An antibody Fv and its variants against a PPC domain-containing protein

The starting design was an antibody Fv whose heavy chain (HC) and light chain (LC) sat against the strands and neighbouring loops of a PPC domain-containing protein from Candidatus Methanomethylicaceae. All structures and binding outcomes here were computed, and none was measured.

Target sequence: MKSVRTENLIIIRLDEGEEVISSLKAVAKDERINSAVIVSFVGALKHSELIVRKGVEKEIAPHVEAVGNGNLTILNGEPFVHLHVALGNDGGTWVGHLLKGVVDIFCEVAMLPMPFEARRSYDSSLAEKGVTVPFRLELG

Starting design: VH: QITLKESGPTLVKPTQTLTLTCTFSGFSVFTEYSLYSWIRQPPGKALEWLALIDWADNKYNNPSLKSRLTVTKDTSKNQVVLTMTNMDPVDTATYYCARGNYFIPFAYWGQGTLVTVSS VL: DIQMTQSPSSLSTSVGDRVTITCRASQGINDQLAWYQQKPGKAPKLLIYEASTLASGVASRFSGSGSGTDFTFTISSLQPEDVATYFCQQHLGMRFTFGQGTKLEIK

In silico complex, binder last:
């Protein structure tokens, strides 16, 4: 993995065999980033795990082409990567929340750091109302 | 593919503390939104949820068992540990660990381990 | 606590028959209900979640319906391997209660 920080962006190259989520968390820690927009994610994965519809976890073992975007925030004092992807090959197309992605060949990421800390916290009132994922983004 | 294995004592005396370990394997262990739970089943009775811990170390205990339960997670060992204090013969049950997520809480189950509480 | 009441407590029927098991919640739980199959000496296996969604790898003869307080589990055509105890379970508000179970046998 290699990263370069410009005035406005962090440009990241992920190399074969590296894992996307843990690598982006490591960059956030190294660059001391508490919030960012993941503007661009492009590349290929040779092993993927994602949440597709209604919490269904999907594993995709073969090579896929990948595009995505999302954000990076803080949950319980740790980086939280909220990255949705569209993955595809000749066997299908899958869209969802990326849980794990092992890089095939390479992936390239552009992040835009934000000048504030965006945090997520558990909201028990949402859970009591039956909201499936009761983690609310805090702004302010 | 996720697999789960419970380990710990099978015989405990009244008033002792029970410690059970669930060891997980598979590439989706401790991913975002994941939940790890302990459930028990007394012989011939319904299942009873005990406690859970999520990937971010948030913890939830069954209120009927209050302070008897402690659940912890060790990511480096791929383990979740249940501690249950002041065991009583009525706590005799098969104890299961389970893995899921906030959408599907008990998607995968271990084989279970029978814990007998007697003097 | 939300109480889950299953009916019937036991059922004996023939291969090929339609099987219906009901579950009632003591208060509304939206669609936050799952159905499990448990064979003797085995862990429960998830069959249905969110009241009607079939879990991955589960045979299509199993189905679920309902919302609110009244839920139904159906086996469209009973097979010999379906002999088991079936449980409903709710999870509204990160609270998990199970029905007492329905023991299914073949005549």
């Amino acid at each position: 993995m290699k990263s370069v920080r410009t005035e406005n962006l962090i440009i990241i190259r992920l190399d074969e065999g590296e894992e996307v989520i843990s690598s982006l968390k490591a960059v956030a820690k190294d660059e001391r980033i508490n919030s960012a927009v993941i503007v661009s994610f492009v590349g290929a994965l040779k092993h993927s795990e994602l949440i597709v519809r209604k919490g269904v976890e999907k594993e995709i073992a073969p090579h896929v082409e990948a595009v995505g975007n999302g954000n990076l925030t803080i949950l319980n004092g740790e980086p939280f990567v909220h990255l949705h992807v569209a993955l595809g090959n000749d066997g299908g197309t899958w869209v969802g929340h990326l849980l794990k992605g092992v890089v095939d060949i390479f992936c390239e990421v552009a992040m835009l750091p934000m000048p504030f800390e965006a945090r997520r916290s558990y909201d028990s009132s949402l859970a009591e109302k039956g909201v499936t994922v009761p983690f609310r983004l805090e702004l302010g | 593919q996720i697999t789960l294995k419970e380990s710990g004592p099978t015989l405990v005396k009244p008033t002792q503390t029970l410690t059970l370990t669930c060891t997980f394997s598979g590439f989706s262990v401790f991913t975002e939104y994941s939940l790890y739970s302990w459930i028990r089943q007394p012989p011939g009775k319904a299942l009873e949820w005990l406690a859970l811990i999520d990937w971010a170390d948030n913890k939830y205990n069954n209120p009927s068992l209050k302070s008897r339960l402690t659940v912890t997670k060790d990511t480096s060992k791929n383990q979740v540990v249940l501690t249950m204090t002041n065991m009583d013969p009525v706590d005799t049950a098969t104890y299961y660990c389970a893995r899921g997520n906030y959408f599907i809480p008990f998607a995968y189950w271990g084989q279970g381990t029978l814990v007998t509480v007697s003097s | 606590d939300i109480q889950m009441t299953q009916s019937p407590s036991s059922l004996s029927t023939s291969v090929g028959d339609r099987v219906t098991i009901t579950c009632r919640a003591s208060q509304g739980i939206n669609d936050q209900l799952a159905w499990y199959q448990q064979k003797p000496g085995k862990a429960p296996k998830l069959l249905i979640y969110e009241a009607s969604t079939l879990a991955s790898g589960v045979a299509s003869r199993f189905s679920g319906s309902g919302s609110g307080t009244d839920f139904t589990f159906t086996i469209s055509s009973l097979q010999p391997e379906d002999v088991a105890t079936y449980f409903c379970q709710q999870h509204l508000g990160m609270r998990f209660t199970f029905g007492q179970g329905t023991k299914l046998e073949i005549k």

Residues are numbered sequentially along each chain, not by an antibody scheme. The HC made most of the contact. In CDR-H1, E32 and Y33 lay against target F80 and H97. In CDR-H2, W55 rested on target L75, F80 and F135. In CDR-H3, R99 formed a salt bridge with target E57, while Y102 and F103 covered target residues T132 to F135. The LC reached target K54 and A127. Each trial was compared with the best design up to that point, called the parent sequence.

Trial 1 made three HC changes: A to N at position 56, N to M at position 58 and Y to I at position 102. Once they were introduced, predicted binding weakened sharply. In the parent sequence, HC N58 and the backbone of HC A56 hydrogen-bonded to target N76, and HC Y102 lay against target P134 and F135. The variant could not be placed reliably, and this trial alone could not apportion the loss.

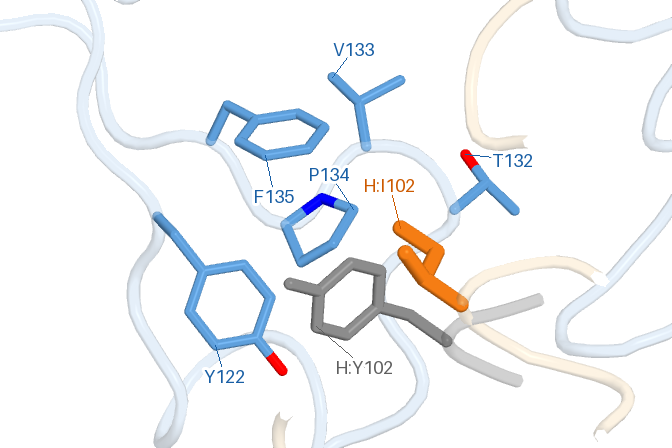
HC Y to I at position 102 near target Y122, P134 and F135, with the old side chain gray, the new one orange and target residues blue. Here and below, any dashes link polar atoms that lie close in one sampled model; only those that persist from model to model count as bonds in the text.

Trial 2 changed Y to F at HC position 102, giving what was likely a far poorer binder than the parent sequence. Phenylalanine retains the ring that met target P134 and F135, yet no dependable pose emerged. This suggested that the hydroxyl mattered, although the contacts showed no hydrogen bond to the target that would explain why.

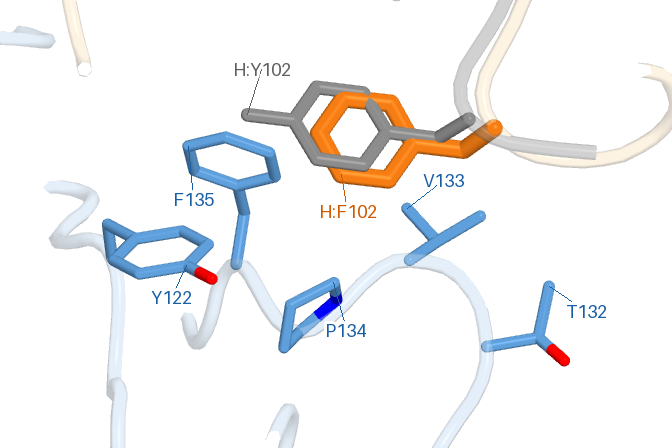
HC Y to F at position 102, beside target Y122, V133, P134 and F135.

Trial 3, F to K at HC position 103, was classed as strongly reducing predicted affinity. The phenylalanine had sat between target K54 and G55 and target T132 and V133, whereas the variant's position was uncertain. A flexible, positive side chain was probably a poor substitute for a flat hydrophobic ring, especially beside a target lysine.

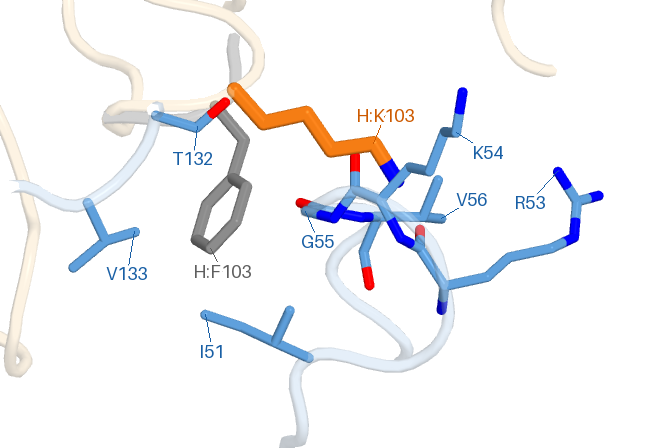
HC F to K at position 103, laid onto the earlier design's pose, with target K54, G55, T132 and V133.

Trial 4 changed F to R at HC position 27, and the computed effect on binding was unfavorable. The ring had rested on target E49 and E59. Arginine might seem a natural partner for these glutamates, but the model gave no trustworthy arrangement in which to look for a salt bridge. Exposed charge pairs often gain little, because water already solvates both partners well.

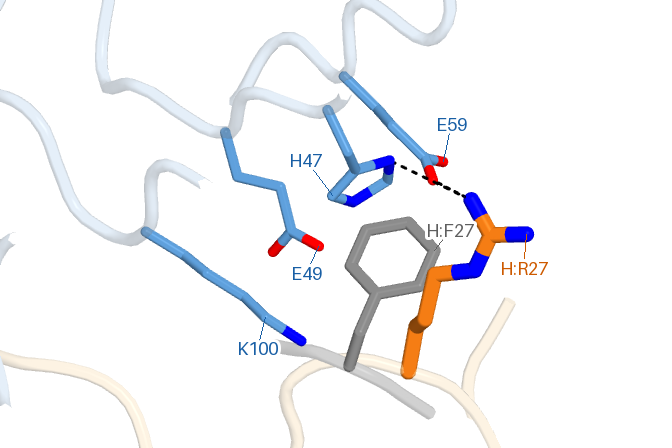
HC F to R at position 27, with target H47, E49, E59 and K100.

Trial 5 introduced Y to P at HC position 33, and the modelled interaction became much weaker. The tyrosine had contacted target I51, F80, H97 and V133, a largely hydrophobic patch, and the variant had no convincing pose. Proline removes the aromatic ring and restricts the backbone, so both lost packing and a distorted CDR-H1 were plausible causes.

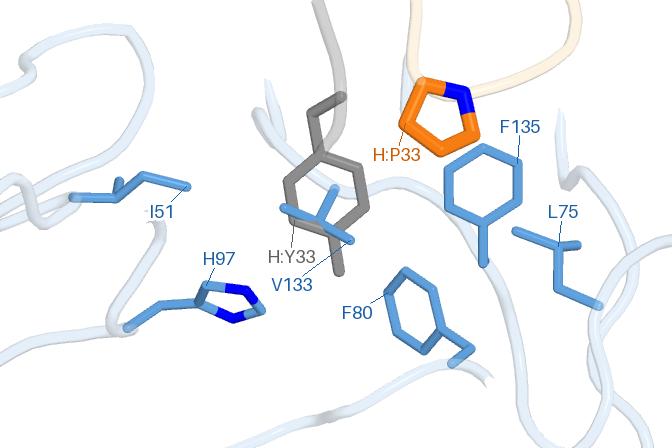
HC Y to P at position 33, among target I51, F80, H97 and V133.

Trial 6 changed E to D at HC position 32: likely a better binder than the parent sequence. Glutamate had touched target F80 and hydrogen-bonded to target H97 and the V81 backbone. Aspartate gave up the backbone bond, kept the rest and added packing against target H97 and L99, so the shorter acid may have fitted more snugly. Elsewhere, LC N30 gained a hydrogen bond to the target K129 backbone, and LC E50 lost its packing against target K54. The change was carried forward.

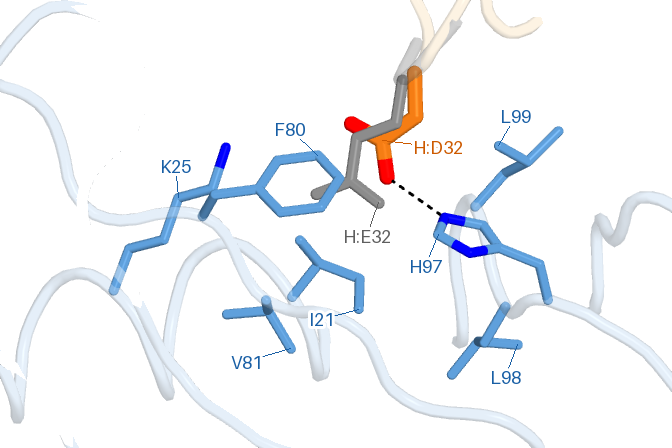
HC E to D at position 32, with target F80, V81, H97 and L99.

Trial 7, L to F at LC position 92, was predicted to enhance affinity. This CDR-L3 leucine had only grazed target A127 to G130, where a helix gives way to a loop. Phenylalanine settled against target E128, K129 and G130, probably because its broad face reached a surface that leucine could not cover. LC E50 regained its packing against target K54, while the LC N30 hydrogen bond disappeared. LC F92 joined the parent sequence.

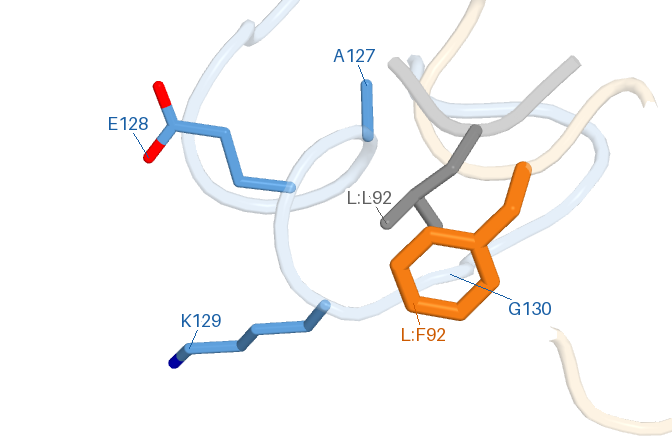
LC L to F at position 92, beside target A127, E128, K129 and G130.

Trial 8 changed Y to N at HC position 102, with a strongly unfavorable effect on predicted binding. Tyrosine had covered target P134 and F135, and the variant could not be docked with confidence. Since neither a small polar group nor the plain ring of phenylalanine sufficed, the site appeared to need ring and hydroxyl together.

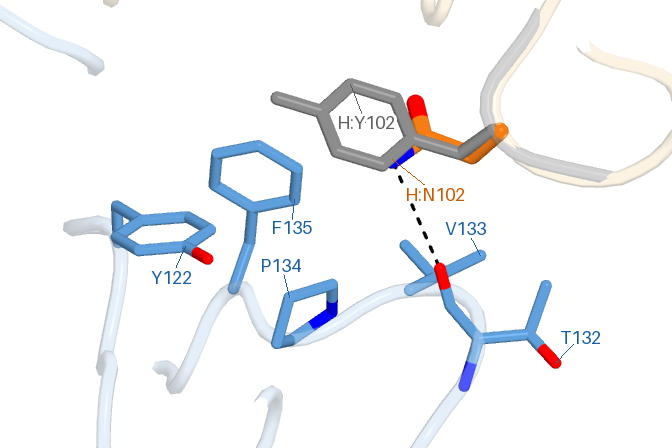
HC Y to N at position 102, near target Y122, V133, P134 and F135.

Trial 9 combined D to T at position 54, N to H at position 101 and F to L at position 103, all in the HC. With these in place, the computed interaction weakened greatly. HC D54 had only brushed target F135, but HC N101 had hydrogen-bonded to target E57 and the G55 backbone, and HC F103 had bridged two target loops. Without a reliable pose or separate tests, no single change could be blamed.

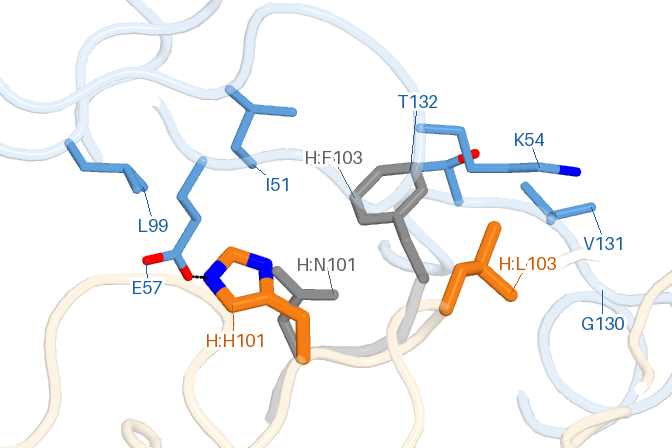
HC F to L at position 103 and N to H at position 101, with target I51, K54, E57 and T132.

Trial 10 changed F to Y at LC position 92, likely making a poorer binder than the parent sequence. Tyrosine stayed against target K129 and G130 and added a hydrogen bond to the K129 backbone, but lost the packing against target E128. The new bond may not have repaid that loss and the cost of stripping water from the hydroxyl.

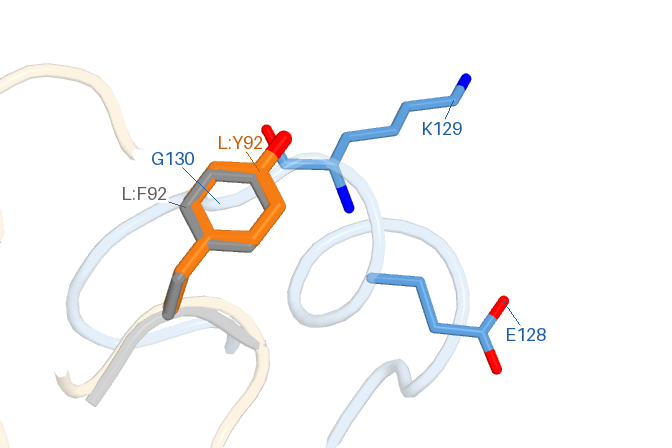
LC F to Y at position 92, beside target E128, K129 and G130.

Trial 11, I to E at HC position 104, was classed as greatly lowering predicted affinity. Isoleucine had made only glancing contact with target K54 and G55, and the variant had no well-defined pose. So slight a contact did not explain so large a loss. Perhaps the added charge disturbed the shape of CDR-H3.

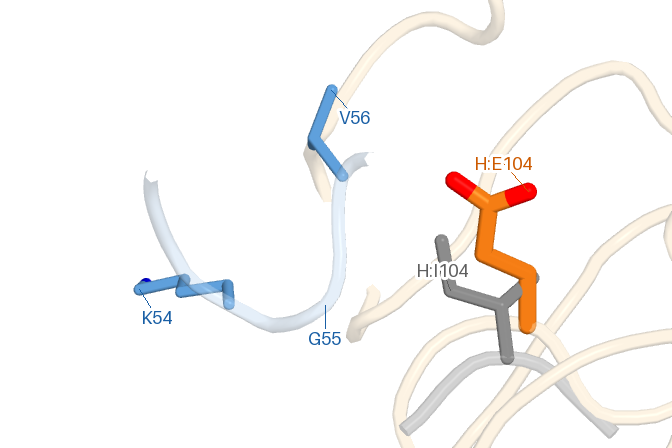
HC I to E at position 104, laid onto the earlier design's pose, with target K54, G55 and V56.

Trial 12 changed Y to H at HC position 60, and the computed effect on binding was favorable. Both rings rested on target Y122 from CDR-H2. Histidine offers aromatic contact with a smaller side chain, but the unchanged contacts left the gain unexplained. HC H60 was kept.

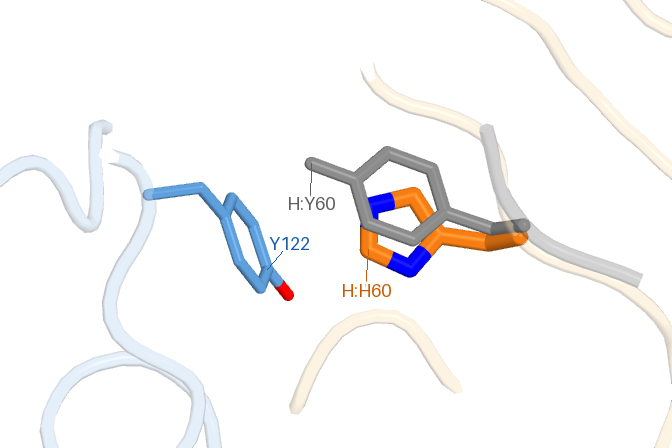
HC Y to H at position 60, next to target Y122.

Trial 13 combined F to W at HC position 103, E to D at LC position 50 and T to Y at LC position 53. Once these were introduced, the predicted interaction strengthened. Tryptophan kept the contacts with target K54, G55, T132 and V133 and also reached target I51. LC D50 lost the packing and salt bridge that glutamate had made with target K54. LC Y53 made no lasting contact, where threonine had skimmed target R53.

Nearby, HC N101 gained packing against target G55 as HC I104 lost it, LC Y49 met target V56, and LC Q32 lost a hydrogen bond to the target G130 backbone. The larger ring was a plausible source of the gain, but no variant isolated it. All three changes entered the parent sequence.

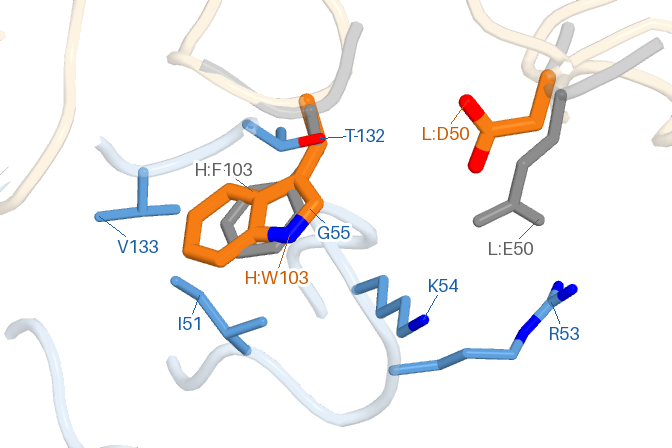
HC F to W at position 103 and LC E to D at position 50, with target I51, K54, G55, T132 and V133.

Trial 14 changed S to N at position 28, D to I at position 32 and W to I at position 55 in the HC: likely a much poorer binder than the parent sequence. HC S28 had hydrogen-bonded to target E49 and touched target K100, HC D32 had bonded to target H97, and HC W55 had covered target L75, F80 and F135. No credible pose remained, and the loss could have come from the polar contacts, the aromatic packing or both.

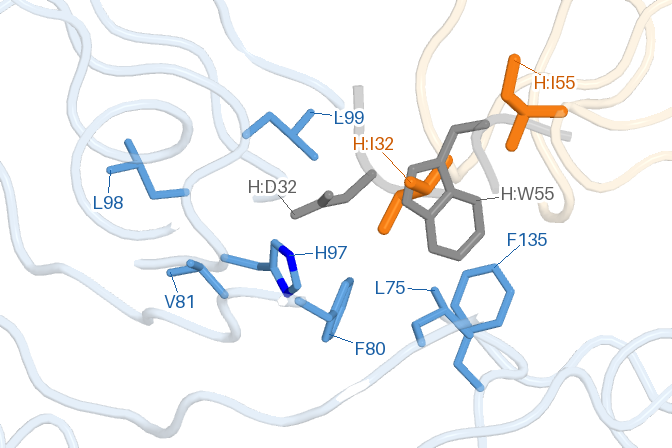
HC D to I at position 32 and W to I at position 55, with target L75, F80, H97, L99 and F135.

Trial 15, F to N at HC position 27, was predicted to be about neutral for affinity. In this parent sequence, the phenylalanine lay against target H47, S48, E49, E59, K100 and V102, and its backbone hydrogen-bonded to target K100. Asparagine scarcely reached target E49. HC A56 gained contact with target L75, and HC T31 lost contact with target L99. The ring therefore seemed dispensable here, and the earlier loss with arginine may have reflected arginine itself or the different parent sequence. The change was not kept.

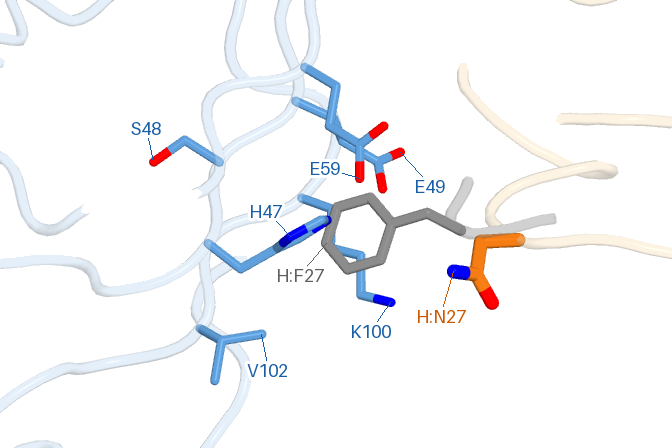
HC F to N at position 27, with target H47, S48, E49, E59, K100 and V102.

Trial 16 changed A to S at HC position 56, with essentially no effect on computed binding. Serine kept the backbone hydrogen bond to target N76, added one from its side chain and touched target L75. However, HC N58 lost its own bond to target N76, so one bond may simply have replaced another. The parent sequence stayed as it was.

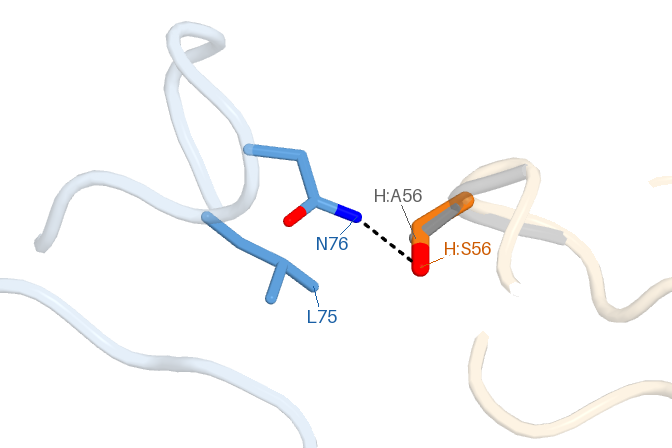
HC A to S at position 56, beside target L75 and N76.

Trial 17 introduced D to F at HC position 32, and the modelled interaction weakened severely. The ring retained packing against target F80, H97 and L99 and extended to target I21, K25 and V81. The hydrogen bond to target H97 vanished, as did that between HC N58 and target N76. Wider contact apparently could not replace a compact, hydrogen-bonding acid.

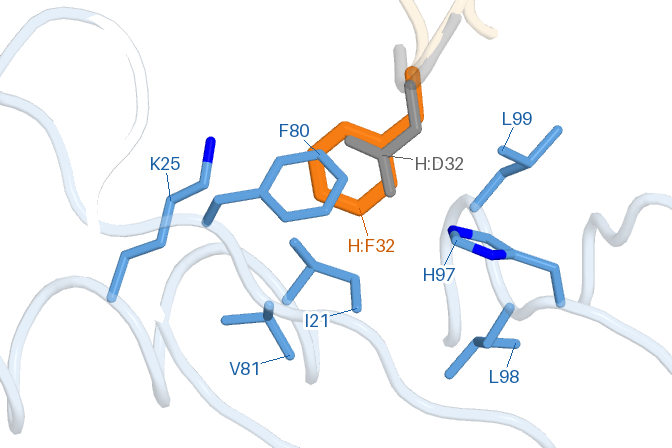
HC D to F at position 32, among target I21, K25, F80, V81, H97 and L99.

The best design overall came from trial 13. It carried HC D32, H60 and W103 with LC D50, Y53 and F92, had a confidently modelled interface, and was predicted to bind far better than the starting design.

Final design: VH: QITLKESGPTLVKPTQTLTLTCTFSGFSVFTDYSLYSWIRQPPGKALEWLALIDWADNKHNNPSLKSRLTVTKDTSKNQVVLTMTNMDPVDTATYYCARGNYWIPFAYWGQGTLVTVSS VL: DIQMTQSPSSLSTSVGDRVTITCRASQGINDQLAWYQQKPGKAPKLLIYDASYLASGVASRFSGSGSGTDFTFTISSLQPEDVATYFCQQHFGMRFTFGQGTKLEIK

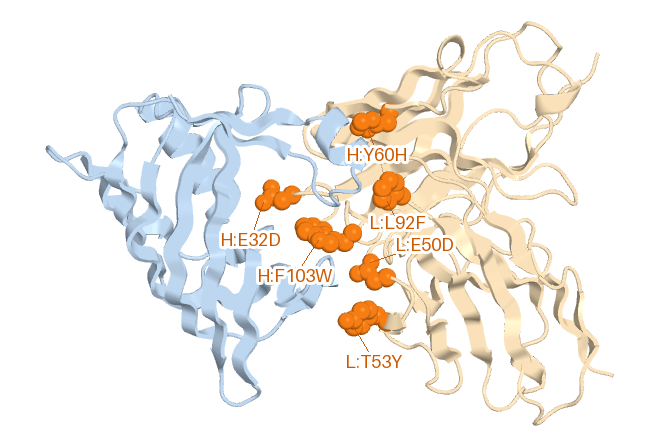
The whole final complex, with the target pale blue, the binder pale orange and side chains that differ from the start as orange spheres.

Against this target, the predictions favor an aromatic core from the HC: Y33 on target F80 and V133, W55 on target L75, F80 and F135, tyrosine specifically at position 102 over target P134 and F135, and a large ring at position 103 between target K54 and V133. The support for HC W55 and W103 comes only from contacts and combined changes. Around that core, they favor a short acid at HC 32 facing target H97, histidine at HC 60 against target Y122 and phenylalanine at LC 92 against target K129 and G130. The best model also retains polar contacts from HC A56 and N58 to target N76, and from HC R99 and N101 to target E57.

The predictions tolerate asparagine at HC 27 and serine at HC 56. They disfavor replacing HC Y102, adding charge at HC 103 or 104, arginine at HC 27, proline at HC 33, hydrophobic bulk at HC 32 and a hydroxyl on the ring at LC 92.